Substitutions in a minibinder against a diphthamide synthase domain protein

The starting design is a helical minibinder of 64 residues, modelled against a loop-rich surface of a diphthamide synthase domain-containing protein from unclassified Candidatus Bathyarchaeota. All structures and outcomes here are computed predictions, untested by experiment.

Target: MKVAALFSGGKDSTLAARLVEEEGHDLRCLVTMRSGNPDSYMFHTVNVEAAGLQAEAWGKRWVQAWTQGEKERELDDLKAALEGLPVDGVVSGAIASSYQRDRVERVCGELELTHMSPLWGRGREELLRAVLGEGMKVIFTAVAAQGLDESWLGAELDETAVKRLLQLNAEYGVDPCGEGGEYETLVLDAPWFRRKIVVSKAEKTWDGVSGRYVISEAHLHPKA

Starting design: RIEEIVRDLGDHMTDEQAERLPVVARAHPERFLRLFAELRRQGYGGDRMRLVWAARAFVREMEQ

The binder's Asp11 to Gln17 stretch, running from helix 1 into helix 2, meets the target around Ala96 to Gln100 and Glu179 to Glu182. Helix 4 lies along target Ala142 to Gln146 and reaches Asp207 and Val209. Each trial alters the template, meaning the best design so far, and is compared with it.

1. Binder Glu19 in helix 2 has no steady target contact, while Arg60 in helix 4 hydrogen-bonds to target Gln146. What does E19A/R60F do? Result: The modelled interface improves, and the pair enters the template. Phe60 rests against target Tyr172. Aromatic packing may explain the gain, though neither substitution is tested alone.

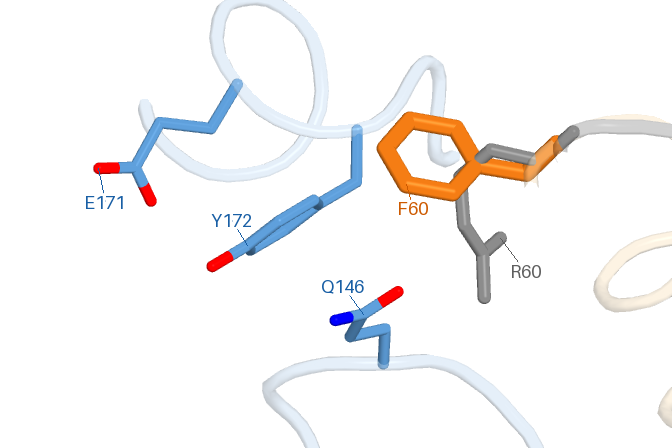
R60F near target Gln146 and Tyr172, with the old side chain gray, the new one orange and target residues blue. Throughout, dashed lines are the polar contacts of just the one model drawn; the text counts only contacts that most of the models share.

2. Asp47, in a binder loop, forms a salt bridge with target Arg212. How does D47R fare? Result: By the model, the variant is far less likely to bind, and the template stands. No reliable pose emerges, plausibly because an attractive charge pair becomes a repulsive one.

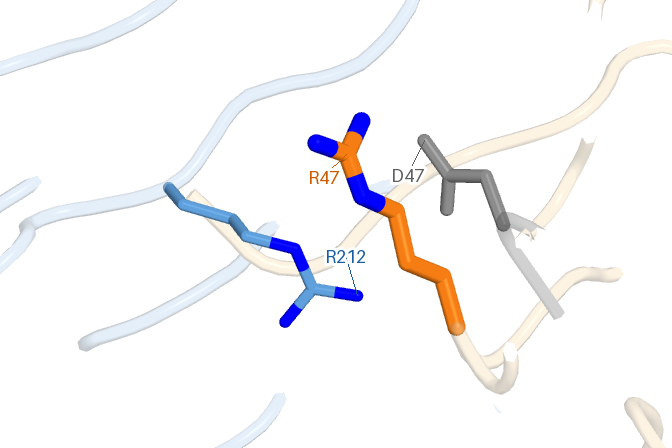
D47R laid onto the template's pose, beside target Arg212.

3. Trp53 in binder helix 4 lies against target Ala144, Ala145 and Val209. What follows from W53Y? Result: It is expected to enhance affinity greatly and is carried forward. Tyr53 touches the same residues, and binder Asp11 gains a backbone hydrogen bond to target Gln100. The smaller ring may fit more easily, but the local contacts do not explain so large a gain.

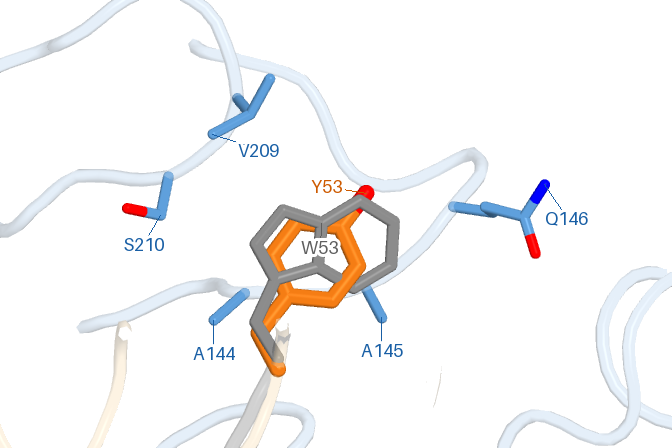
W53Y with target Ala144, Ala145 and Val209.

4. Ala57 in binder helix 4 makes no lasting contact with the target. Does A57V matter? Result: Binding becomes more likely in the model, so Val57 joins the template. It packs against target Gln146, probably spanning a gap that alanine leaves open.

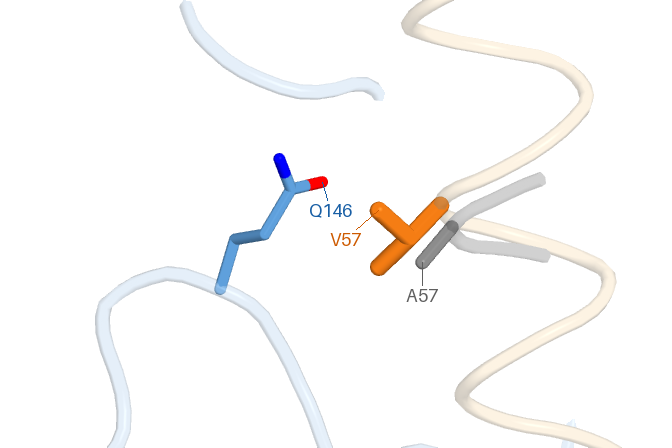
A57V beside target Gln146.

5. Asp11 in binder helix 1 contacts target Lys71, Tyr99 and Gln100, and Phe60 touches target Tyr172. What happens with D11N/F60H? Result: Predicted affinity is about the same, and the template is kept. Asn11 loses the Lys71 salt bridge and Tyr99 hydrogen bond but keeps the Tyr99 packing and backbone bond to Gln100. His60 still meets Tyr172, suggesting that another ring can serve there.

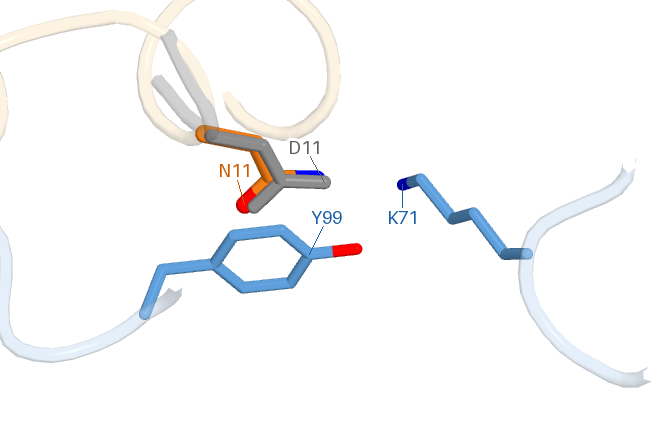
D11N with target Lys71 and Tyr99.

6. Arg56 in binder helix 4 hydrogen-bonds to the target backbone at Ala144, Gly180 and Gly181 and forms a salt bridge with Glu182. What is the effect of R56M? Result: The modelled interface deteriorates sharply, and Arg56 stays. Met56 only grazes target Gln146, and binder Arg50 loses its salt bridge. Methionine has neither charge nor side-chain hydrogen-bond donors, which likely accounts for the loss.

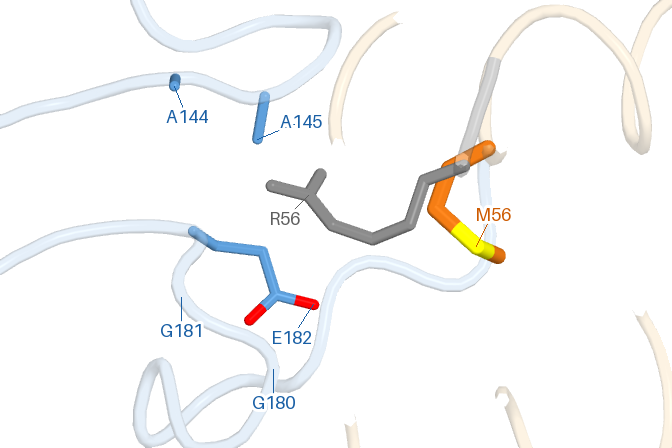
R56M with target Ala144, Gly180, Gly181 and Glu182.

7. In binder helix 4, Arg50 pairs with target Asp207 and leans on Val209, while Phe60 meets target Tyr172. How does R50M/F60M compare? Result: The pair is expected to reduce affinity greatly and is dropped. The methionines keep the Val209 and Tyr172 packing. The missing Asp207 salt bridge is a plausible cause, although Met60 may contribute.

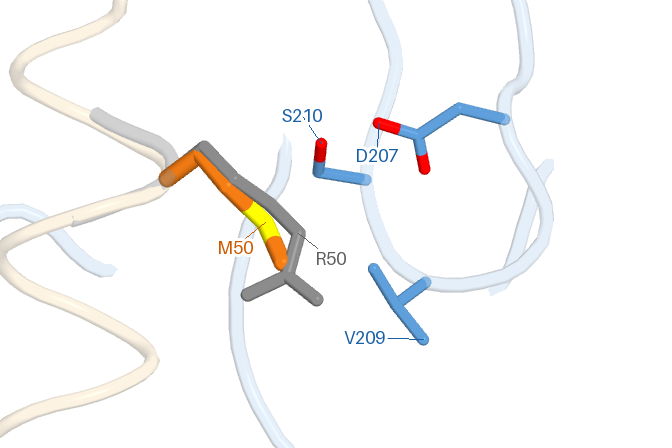
R50M near target Asp207 and Val209.

8. Asp15 in binder helix 2 shares a backbone hydrogen bond with target Ala96, touches Ser97 and bonds to both the backbone and side chain of Ser98. What does D15M change? Result: The model makes binding much less likely, so Asp15 remains. Met15 keeps the Ala96 bond and packs against target Ser98 and Trp120, which apparently cannot make up for the lost Ser98 hydrogen bonds.

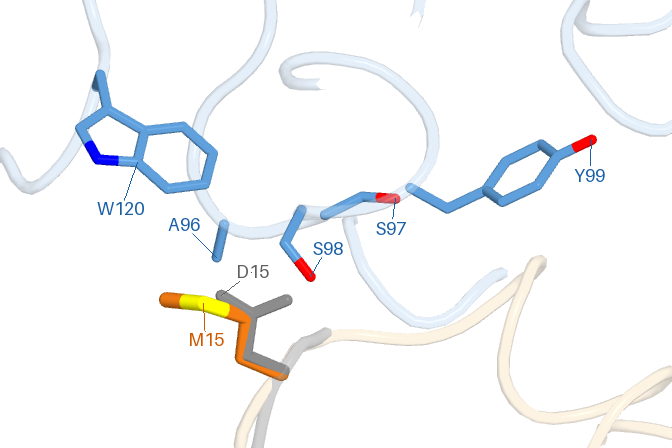
D15M with target Ala96, Ser97, Ser98 and Trp120.

9. Asp8 in binder helix 1 forms a salt bridge with target Lys71, and Asp15 engages target Ala96 to Ser98. What about D8I/D15S? Result: Expected affinity falls steeply, and neither substitution is kept. Ile8 has no steady contact. Ser15 hydrogen-bonds to Ala96 and Ser98 but lacks aspartate's packing and charge. Either position could be responsible.

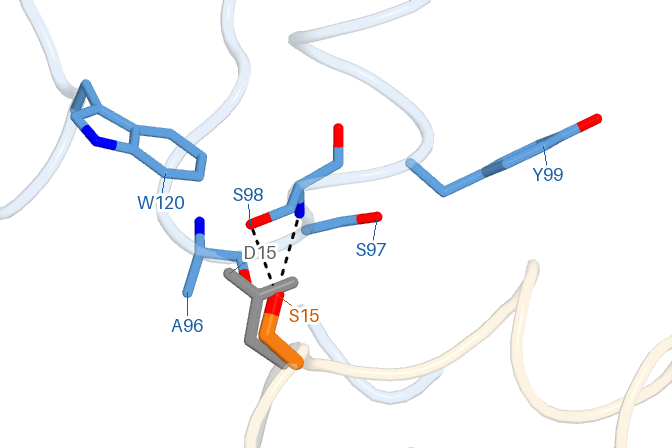
D15S with target Ala96, Ser97 and Ser98.

10. Gln17 in binder helix 2 hydrogen-bonds to target Glu182. How does the design respond to Q17R? Result: Its modelled interface deteriorates markedly, leaving the template unchanged. Arg17 forms a salt bridge with Glu182 and bonds to the backbone of target Gly173, while binder Met49 loses touch with target Arg212. These contacts do not readily explain the decline.

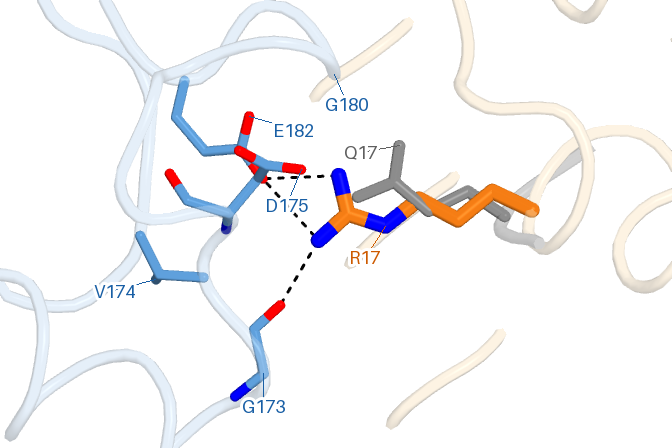
Q17R near target Gly173 and Glu182.

11. Thr14, in the loop joining binder helices 1 and 2, nestles against target Ala96 and Glu179. What does T14G do? Result: It is expected to reduce affinity severely and is discarded. The binder can no longer be placed with confidence. Glycine removes the side chain and may also loosen the loop that positions Asp15.

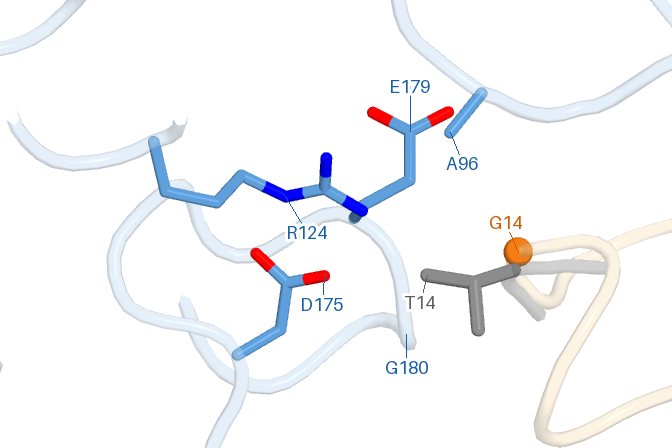
T14G with target Ala96, Asp175 and Glu179.

12. Binder Thr14 touches target Ala96 and Glu179, and binder Phe60 touches target Tyr172. What comes of T14Q/F60L? Result: This variant is far less likely to bind, by the model, and is set aside. Its pose is uncertain. Glutamine may be too long for the threonine site, but its effect cannot be separated from that of Leu60.

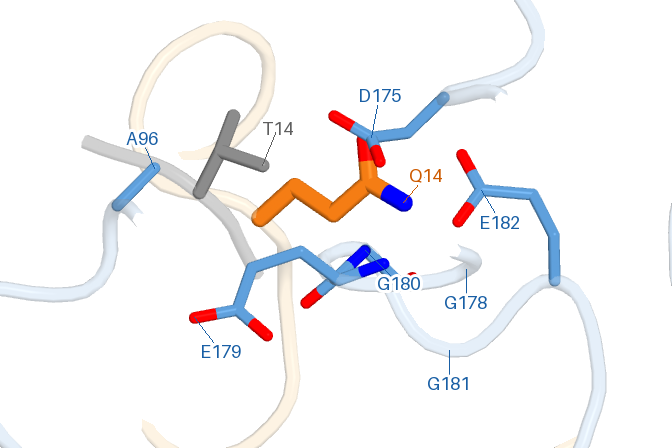
T14Q laid onto the template's pose, near target Ala96 and Glu179.

13. Binder Arg56 bonds to the target backbone and Glu182, while binder Phe60 lies on target Tyr172. How does R56E/F60V fare? Result: The modelled interface deteriorates badly, and the template holds. Glu56 finds no stable partner, and Val60 only brushes target Gln146 and Tyr172. Lost hydrogen bonds, repulsion from Glu182 and thinner packing could all contribute.

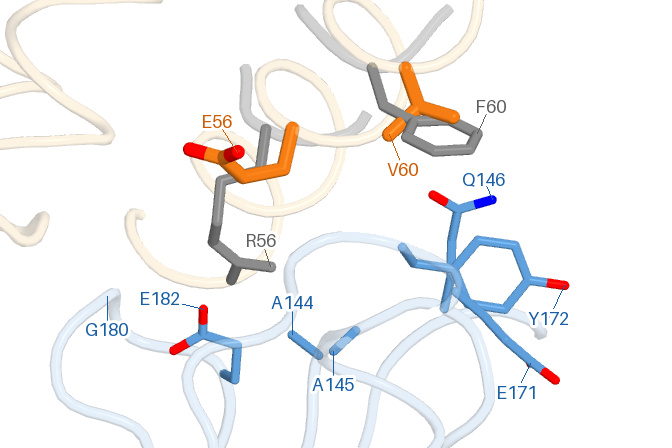
R56E/F60V with target Ala144, Gln146, Tyr172 and Glu182.

14. Val24 in binder helix 2 has no steady target contact, and Val52 in helix 4 just reaches target Gly180. What is the effect of V24A/V52L? Result: The pair is expected to enhance affinity and becomes part of the template. Leu52 lightly touches target Gly180 and Gly181, and binder Met13 gains a backbone hydrogen bond to target Ser97. A subtle shift in seating is possible, with neither substitution isolated as its cause.

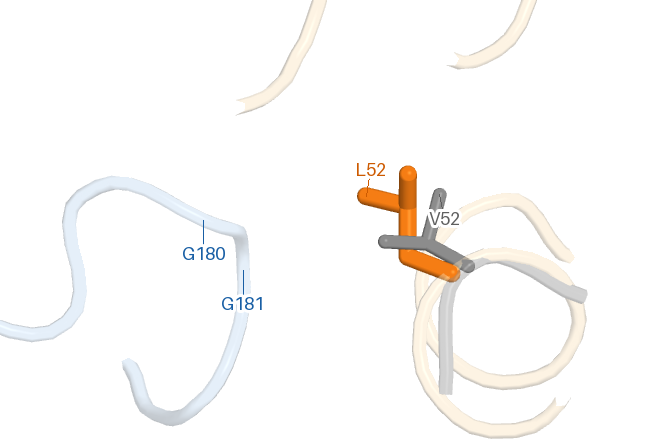
V52L beside target Gly180 and Gly181.

15. Binder Asp15 holds target Ala96 to Ser98, and Met49 in helix 4 covers target Ala142 to Ala144. What follows from D15E/M49I? Result: Predicted affinity drops a long way, and the pair is not adopted. Ile49 keeps those contacts and adds target Tyr183. Glu15 loses the Ser97 packing and the bond to the Ser98 backbone, while binder Gln17 and Arg56 lose their polar links to target Glu182. The longer acid or the branched isoleucine may displace the binder.

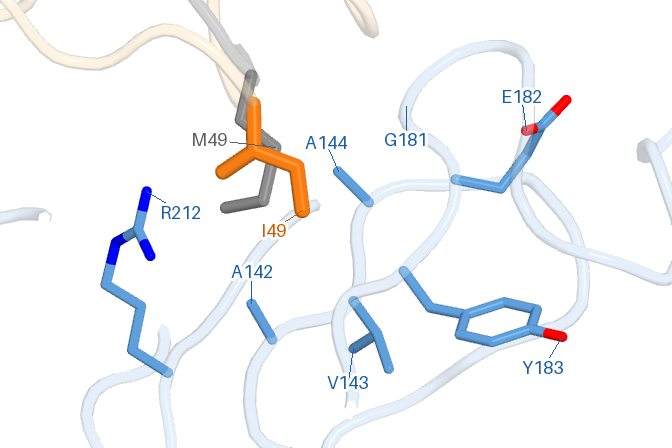
M49I with target Ala142, Val143, Ala144 and Tyr183.

16. Tyr53 in binder helix 4 sits against target Ala144, Ala145 and Val209. What does Y53E do? Result: The model rates binding about equally likely, and Tyr53 stays. Glu53 still packs against Ala144 and Val209, suggesting that this site does not require a ring.

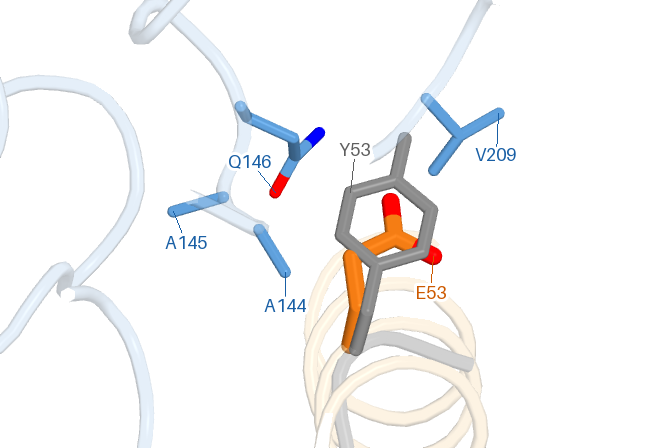
Y53E with target Ala144, Ala145 and Val209.

The best design comes from trial 14 and carries E19A/V24A/V52L/W53Y/A57V/R60F. Its interface is confidently modelled, and it is predicted to be far more likely to bind than the starting design.

Final design: RIEEIVRDLGDHMTDEQAARLPVAARAHPERFLRLFAELRRQGYGGDRMRLLYAARVFVFEMEQ

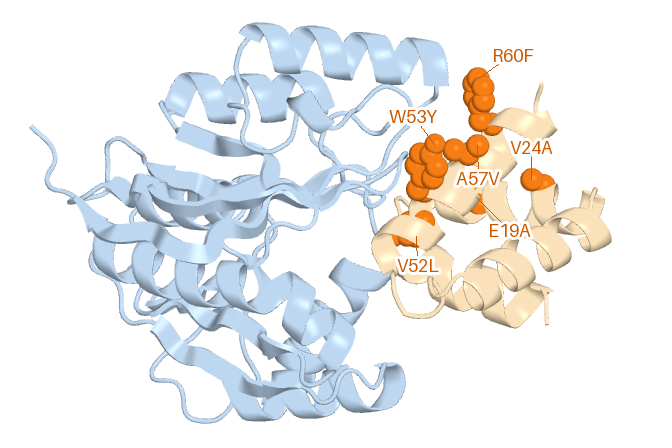
The final complex, with the target pale blue, the binder pale orange and side chains that differ from the start as orange spheres.

The predictions favor a binder that keeps its polar anchors: Arg56 for the target backbone and Glu182, Asp15 for target Ser98, Thr14 against target Ala96 and Glu179, and probably Arg50 for target Asp207. Along helix 4, they favor valine at 57 and something smaller than tryptophan at 53, where tyrosine and glutamate both serve. Met49, Leu52 and a ring at 60 facing target Tyr172 are supported only by paired substitutions. They disfavor methionine at 15 or 56, glycine at 14, and arginine at 17 or 47, even where it offers a new salt bridge.